Hydrophobic packing and backbone pairing between a nanobody and a Ralstonia calcium-binding protein

A surface that mixes exposed hydrophobic side chains with polar backbone makes two demands on a binder: it must cover the former while replacing the hydrogen bonds that the latter makes with water. The site considered here, on a calcium-binding protein from Ralstonia, is such a surface, with isoleucine-rich strands beside loops bearing tryptophan, tyrosine and aspartate. The binder is a nanobody of 124 residues. Every structure and every statement about binding below comes from computation rather than experiment.

The target sequence is: MLDGSKRIDTAVFADGTRWNADNFRRLNTTVTGTAGDDTINGWQGDDILIGGDGNDTLVANGGNDQLYGGAGNDSLRINDNATASVDGGDGNDIISADSGTTSTISAGNGDDTMQISAWAMRTTIDAGNGNDIINIDSYGASQGADLSLIHI

The starting nanobody is: QVQLVESVGGLVQPGDSLRLSCAASGPFFGRSDFAWFRQVPGKEREFVSHIFSDGTIYYADSVEGRFTISRDSAKRTVYLQMNTLAPEDTAAYYCAAGWITRDSRGRIIIDGSWGQGTLVTVSS

Computed backbone of the complex, before any changes:
Amino acid sequence: MLDGSKRIDTAVFADGTRWNADNFRRLNTTVTGTAGDDTINGWQGDDILIGGDGNDTLVANGGNDQLYGGAGNDSLRINDNATASVDGGDGNDIISADSGTTSTISAGNGDDTMQISAWAMRTTIDAGNGNDIINIDSYGASQGADLSLIHI
Amino acid sequence: QVQLVESVGGLVQPGDSLRLSCAASGPFFGRSDFAWFRQVPGKEREFVSHIFSDGTIYYADSVEGRFTISRDSAKRTVYLQMNTLAPEDTAAYYCAAGWITRDSRGRIIIDGSWGQGTLVTVSS
Repeated sequence: MLDGSKRIDTAVFADGTRWNADNFRRLNTTVTGTAGDDTINGWQGDDILIGGDGNDTLVANGGNDQLYGGAGNDSLRINDNATASVDGGDGNDIISADSGTTSTISAGNGDDTMQISAWAMRTTIDAGNGNDIINIDSYGASQGADLSLIHI
Repeated sequence: QVQLVESVGGLVQPGDSLRLSCAASGPFFGRSDFAWFRQVPGKEREFVSHIFSDGTIYYADSVEGRFTISRDSAKRTVYLQMNTLAPEDTAAYYCAAGWITRDSRGRIIIDGSWGQGTLVTVSS
């Protein structure tokens, strides 16, 4: 559910196209990126964010979200107590999840880096193929020391 | 599975002290990491303090020197002693217990529980 008092959501596509809060008025949205590098900031509702090709940045905020990085080296971030299904896809991806969030994470192919709060409870991590790094942080995303590192 | 029950919070005056407790039931007390978080409505949960299963303790800068986390394994309880309370400490306080497991497919699971939260109000 989108809370009209919250952040202005934006998506900035590689072709220079920008979406703002008016483009995200629907409570449950699907946003598909271009073949270039895109930035997609989700809304508080239940969203589907698809990066496509290129090196994309996808941010989920609240709700039950689905994130698909696609091809390229993507950055996927789960915030605001979101519950998310996350697929990094191909390429070397960075996936992060804050305290209070819950995610099912498949990093996919490539050498991926996951930066996950130790307090992102019921989060499941499948690193997939490649040389992956899993950092589990006890302080939360903005303040934590890296308390464990798991190499697959 | 672990259940966490926080003590009743309260309404206090600036400068007062309050002790919160978090009773843990279930098999993992000795191997769990524990934390306190707090949340003001409309904001993200803020880290307050945690105590690891090995006894290592950390505090947020905003509470260091005023708050003390501790645990009592015999009582299976975690405490937050809050001294010199100020209006900015007004929040819902949550205890948390956490641990890491693997499922049968070898996936990593960040496991644990949150308490239901308890309100602490410091008069302005």

Residues are numbered sequentially along each chain, not by an antibody scheme. In the starting model, the binder's Ala35, Phe37, Ala96 and Trp114 surround target Trp119, while its Phe47, His50 and Tyr58 meet target Tyr139. The binder's third complementarity-determining region (CDR3) pairs, backbone to backbone, with the target strand running from Arg122 to Asp126. Each trial mutates the best design so far, called the parent, and is judged against it.

If the binder is given I108V, it is expected to bind the target no differently. Ile108, in CDR3, forms a backbone hydrogen bond with target Ile125. Valine preserves this bond and also rests against target Ile125 and Ile134. Both side chains are β-branched and suit a strand, which may explain the tolerance. The parent is retained.

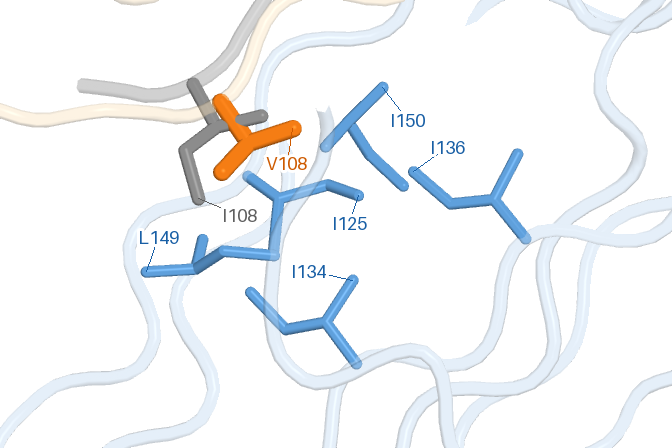
I108V near target Ile125 and Ile134, with the old side chain in gray, the new one in orange and target residues in blue, as in all close-ups. Dashes in these pictures mark polar contacts in a single prediction; the description keeps to bonds found in a majority of the models.

Carrying I100M, the binder is predicted to match the parent. Ile100 of CDR3 lies against target Ile136, and the more flexible methionine keeps that contact while reaching target Ile150. Either hydrophobic side chain appears adequate, and the mutation is not adopted.

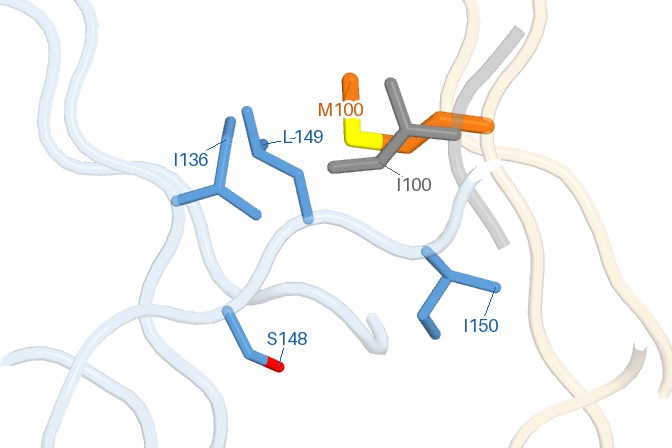
I100M with target Ile136 and Ile150.

The R102G variant is predicted to bind more weakly than the parent. Neither arginine nor glycine at this CDR3 position touches the target consistently. Elsewhere, binder Tyr58 trades target Tyr139 for Ala141, and binder Asp111 gains a salt bridge with target Arg122. These changes do not clearly explain the loss, although glycine may loosen the loop. Arginine stays.

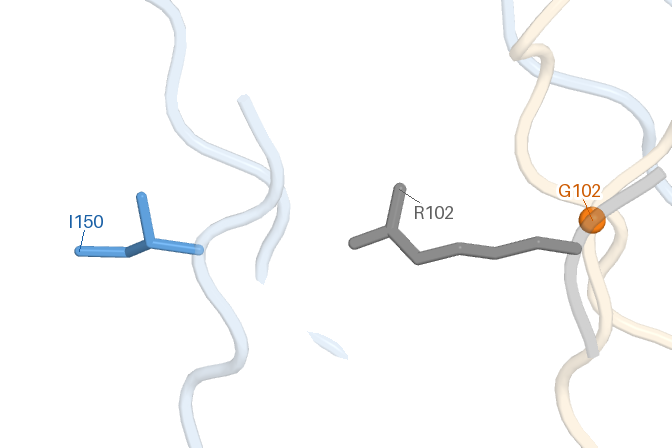
R102G with target Ile150.

Binding is next computed for A35F+R107N, which harms it severely. In the parent, Ala35 of CDR1 sits against target Trp119, and Arg107 of CDR3 lies along target Thr124, Ile125 and Asp126. The variant cannot be placed reliably on the target. Phenylalanine may crowd the tryptophan, or asparagine may lack the reach and charge that suit an aspartate-bearing strand. The two effects cannot be separated, and both mutations are discarded.

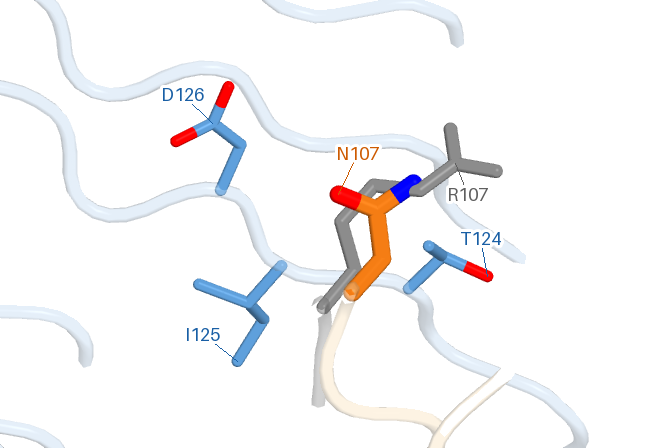
R107N, one mutation of the pair, with target Thr124, Ile125 and Asp126.

With F52E, the binder is predicted to bind better. Phe52, in CDR2, contacts target Ser138 and Leu147, whereas glutamate only grazes target Ser148, Ile150 and His151. Nearby, binder His50 gains a hydrogen bond to target Ser138 and binder Phe47 closes on the same serine, although binder Tyr58 leaves target Tyr139. The benefit may be indirect, with removal of the ring letting its neighbours settle around a polar residue. This variant becomes the parent.

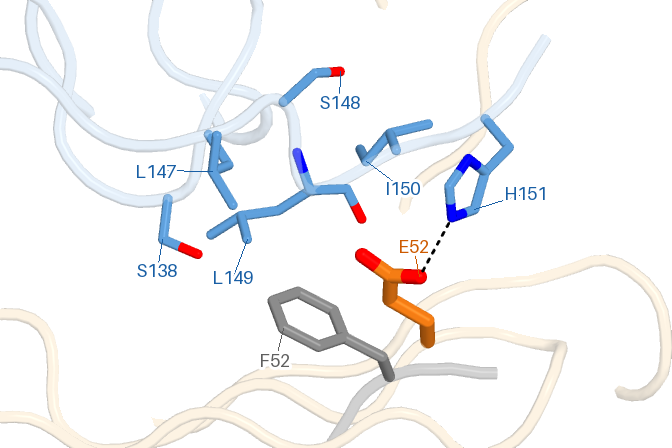
F52E with target Ser138, Leu147, Ser148, Ile150 and His151.

The binder carrying G98S+D111E, both in CDR3, is expected to outperform the parent. Gly98 makes only glancing contact with target Trp119, but serine sits against it and hydrogen-bonds to the backbone of target Ala118. Asp111 brushes target Arg122, while glutamate has no lasting partner. An unfavorable approach between binder Glu44 and target Asp98 also disappears. A small hydroxyl satisfying exposed backbone is a plausible source of the gain, but neither mutation is tested alone. Both are carried forward.

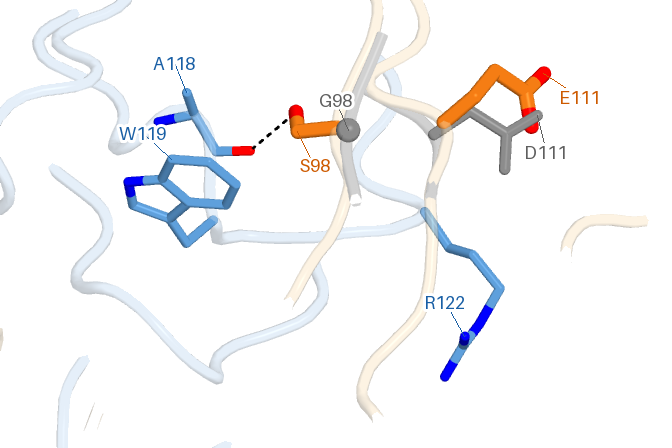
G98S+D111E with target Ala118, Trp119 and Arg122.

The G112L variant is expected to bind far more weakly than the parent. Gly112 of CDR3 lies just within reach of target Met121, and with leucine no dependable binding arrangement emerges. Glycine may be needed because space is tight beside this target loop, or because CDR3 requires a backbone conformation that other residues disfavor. The parent stands.

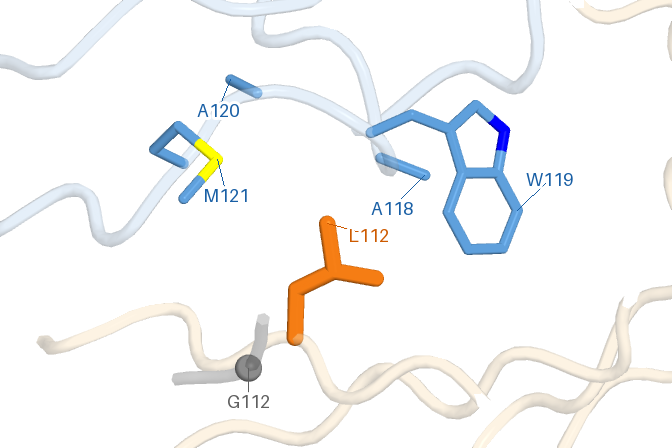
G112L with the target loop from Ala118 to Met121.

Evaluation of Y59G suggests that it neither helps nor hurts predicted binding. Tyr59 of CDR2 only skims target Tyr139, and glycine makes no persistent contact. That a whole aromatic ring can be removed implies that it contributes little to the interface. The mutation is not kept.

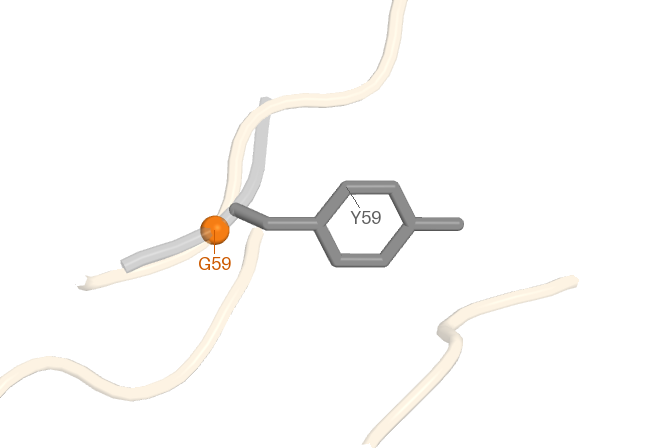
Y59G, with no target residue close enough to be drawn.

Given D33I, the binder is expected to bind much as before. Asp33 of CDR1 lightly touches target Trp119 and Ser138, while isoleucine presses against the tryptophan. Binder His50, however, exchanges target Trp119 for Tyr139. The added hydrophobic surface may therefore redistribute packing more than improve it, and aspartate remains.

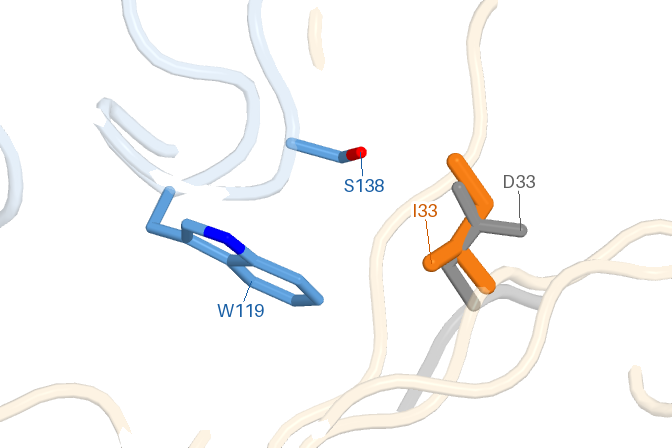
D33I with target Trp119 and Ser138.

Carrying I109V, the binder is predicted to equal the parent. Ile109 of CDR3 has marginal contact with target Thr123 and Thr124. Valine settles against Thr124 as binder Arg107 withdraws from it, so one contact seems simply to replace another. The parent is unchanged.

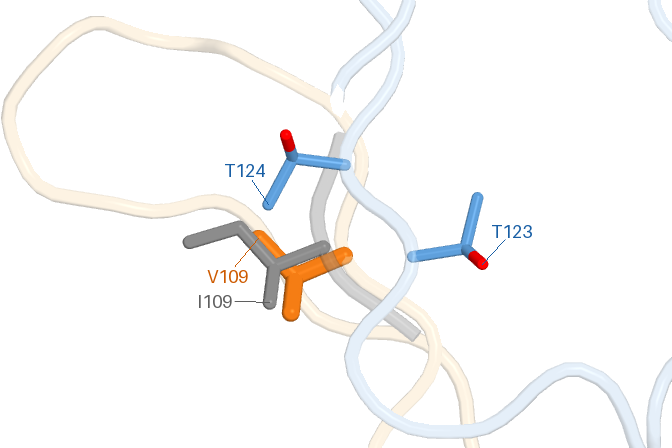
I109V with target Thr123 and Thr124.

The S98Q variant is predicted to show weaker binding than the parent. Glutamine still meets target Trp119 but lacks the hydrogen bond from binder Ser98 to the backbone of target Ala118. The binder also shifts: its Ile110 loses backbone pairing with target Arg122, and its Trp114 leaves target Met121. Glutamine is polar too, so the likely difficulty is its length in a space that serine fits. Serine is retained.

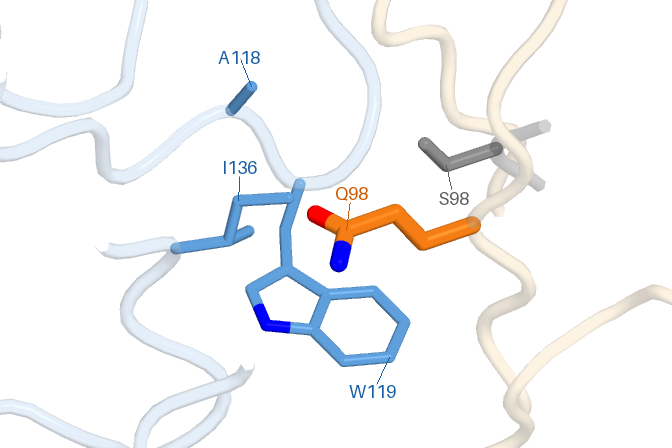
S98Q with target Ala118, Trp119 and Ile136.

Binding is computed for I109V+G112L, which greatly impairs it. The parent's light contacts, from Ile109 to target Thr123 and Thr124 and from Gly112 to target Met121, give way to a complex too uncertain to interpret. On this parent I109V alone is neutral and G112L alone is very damaging, which points to the leucine. The pair is rejected.

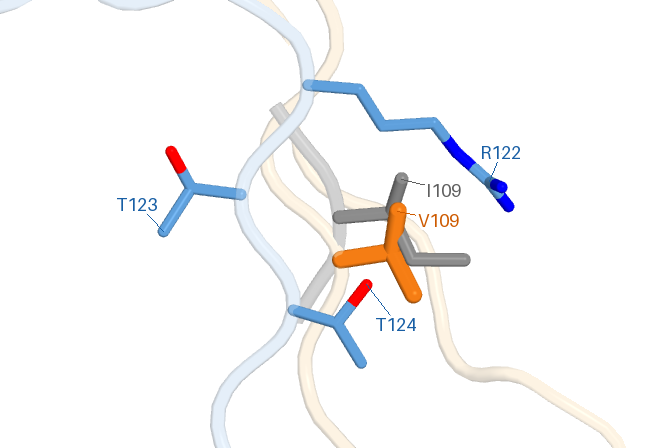
I109V, one mutation of the pair, with target Arg122, Thr123 and Thr124.

If the binder is given I110E, it is predicted to bind far worse. Ile110 of CDR3 nestles against target Ile116 and Ile136 while its backbone hydrogen-bonds to target Arg122 and Thr123. With glutamate, no credible placement is found. A carboxylate among these isoleucines would give up its water without gaining a compensating charge, and could unsettle the strand pairing as well. Isoleucine stays.

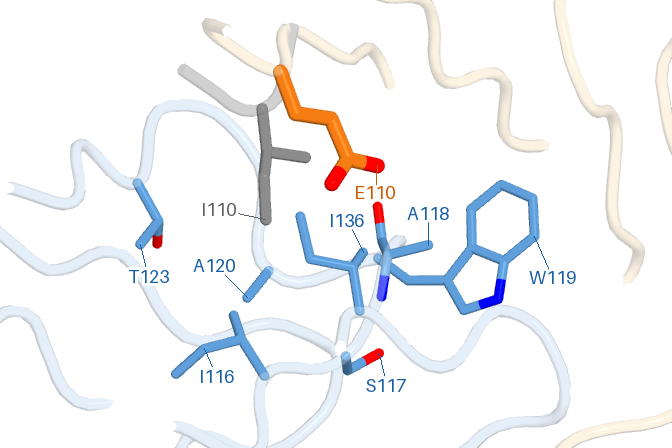
I110E, laid onto the parent's pose, with target Ile116, Thr123 and Ile136.

The binder carrying Y58N is expected to surpass the parent. Tyrosine and asparagine at this CDR2 position both contact target Tyr139. Elsewhere, binder Ile100 gains target Ile152, and binder His50 releases target Trp119. The smaller, polar side chain may be easier to accommodate beside the target's ring, but the contacts offer no clear explanation. This variant becomes the parent.

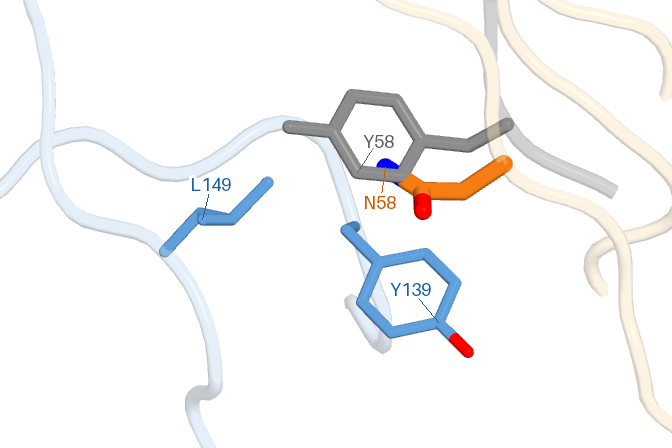
Y58N with target Tyr139 and Leu149.

On this new background, the G112L variant is predicted to bind much more weakly than the parent. As before, binder Gly112 only grazes target Met121, and leucine leaves the complex poorly defined. The constraint on this part of CDR3 apparently survives the change in CDR2, and glycine is kept.

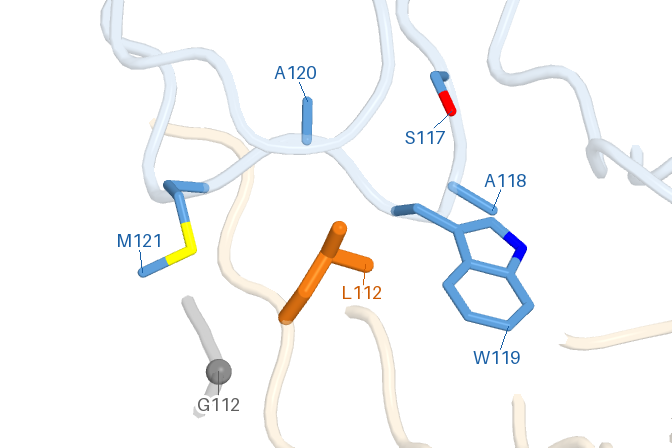
G112L with target Ser117 through Met121.

Evaluated on the same parent, I109V makes no appreciable difference to predicted binding. Valine, like isoleucine, merely brushes target Thr123 and Thr124, and binder Ile100 loses its contact with target Ile152 at no evident cost. The side chain at binder position 109 seems peripheral, and the mutation is again left out.

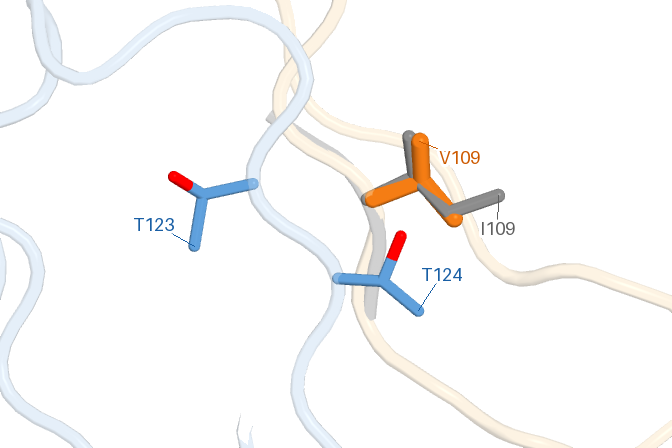
I109V with target Thr123 and Thr124.

If this parent is given I109V+G112L, it is expected to bind far worse. Here the contacts can be examined. In place of the parent's faint contacts, binder Val109 meets target Arg122 and Thr124, and binder Leu112 lies against target Trp119. Binder Glu111 even gains a salt bridge with target Arg122. Yet binder Asp33 loses target Trp119 and binder Phe37 loses target Ser99, suggesting that leucine disturbs the fit around the tryptophan. The single mutations again implicate G112L, and the pair is discarded.

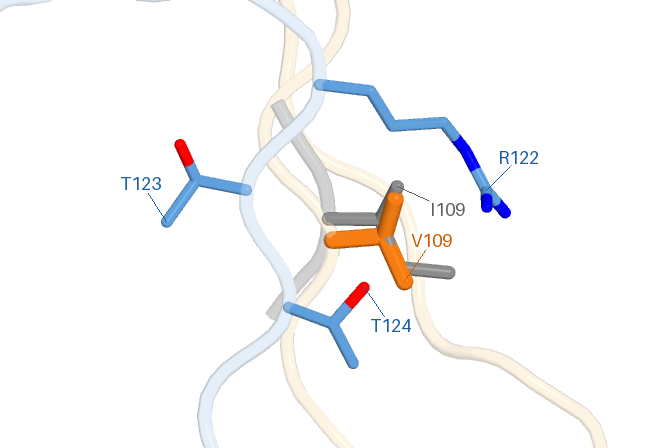
I109V, from the pair I109V+G112L, with target Arg122, Thr123 and Thr124.

Carrying I110V, the binder is predicted to underperform the parent. Valine keeps the contacts of binder Ile110 with target Ile116 and Ile136, and the backbone bond to target Thr123. It loses both the contact with target Ala118 and the backbone bond to target Arg122. The penalty is milder than with glutamate, suggesting that this position needs hydrophobicity first, and then enough volume to fill the space. The parent is retained.

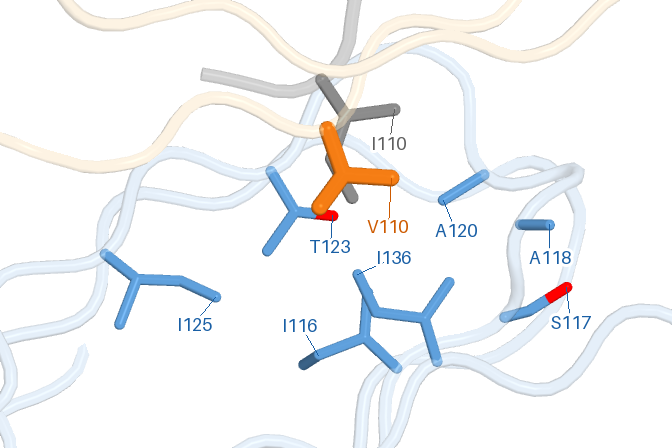
I110V with target Ile116, Ala118, Thr123 and Ile136.

The best design overall therefore carries F52E+Y58N+G98S+D111E. It is predicted to bind far better than the starting nanobody, with moderate confidence in the modelled interface, where binder Glu52 now joins His50 in hydrogen bonding to target Ser138.

Its sequence is: QVQLVESVGGLVQPGDSLRLSCAASGPFFGRSDFAWFRQVPGKEREFVSHIESDGTINYADSVEGRFTISRDSAKRTVYLQMNTLAPEDTAAYYCAASWITRDSRGRIIIEGSWGQGTLVTVSS

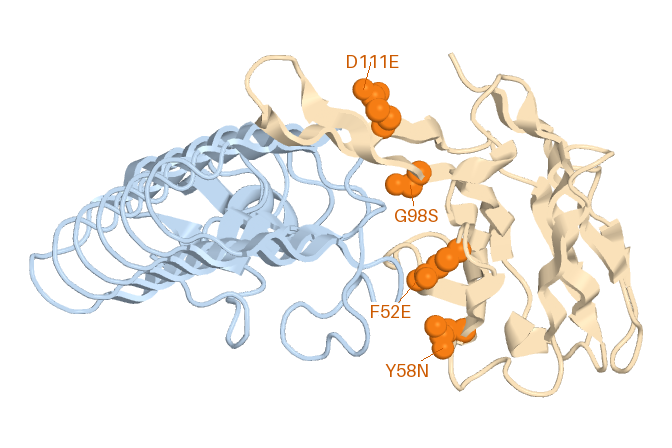
The final complex, with the target in pale blue, the binder in pale orange and the side chains that differ from the start as orange spheres.

The predictions favor a binder that pairs its CDR3 backbone with target Arg122, Thr123 and Ile125, and anchors that strand with isoleucine at position 110, against target Ile116, Ala118 and Ile136. Around target Trp119, the preferred arrangement combines binder Phe37 and Trp114 with small residues: alanine at 35 and 96, serine at 98 to reach the backbone of target Ala118, and glycine at 112. Near target Ser138 and Tyr139, the models prefer glutamate and asparagine to aromatic rings at binder positions 52 and 58. Binder positions 33, 59, 100, 108 and 109 tolerate the substitutions tried, without predicted gain. The changes to avoid are charge or reduced volume at 110, leucine at 112, glutamine at 98, glycine at 102 and the combination A35F+R107N.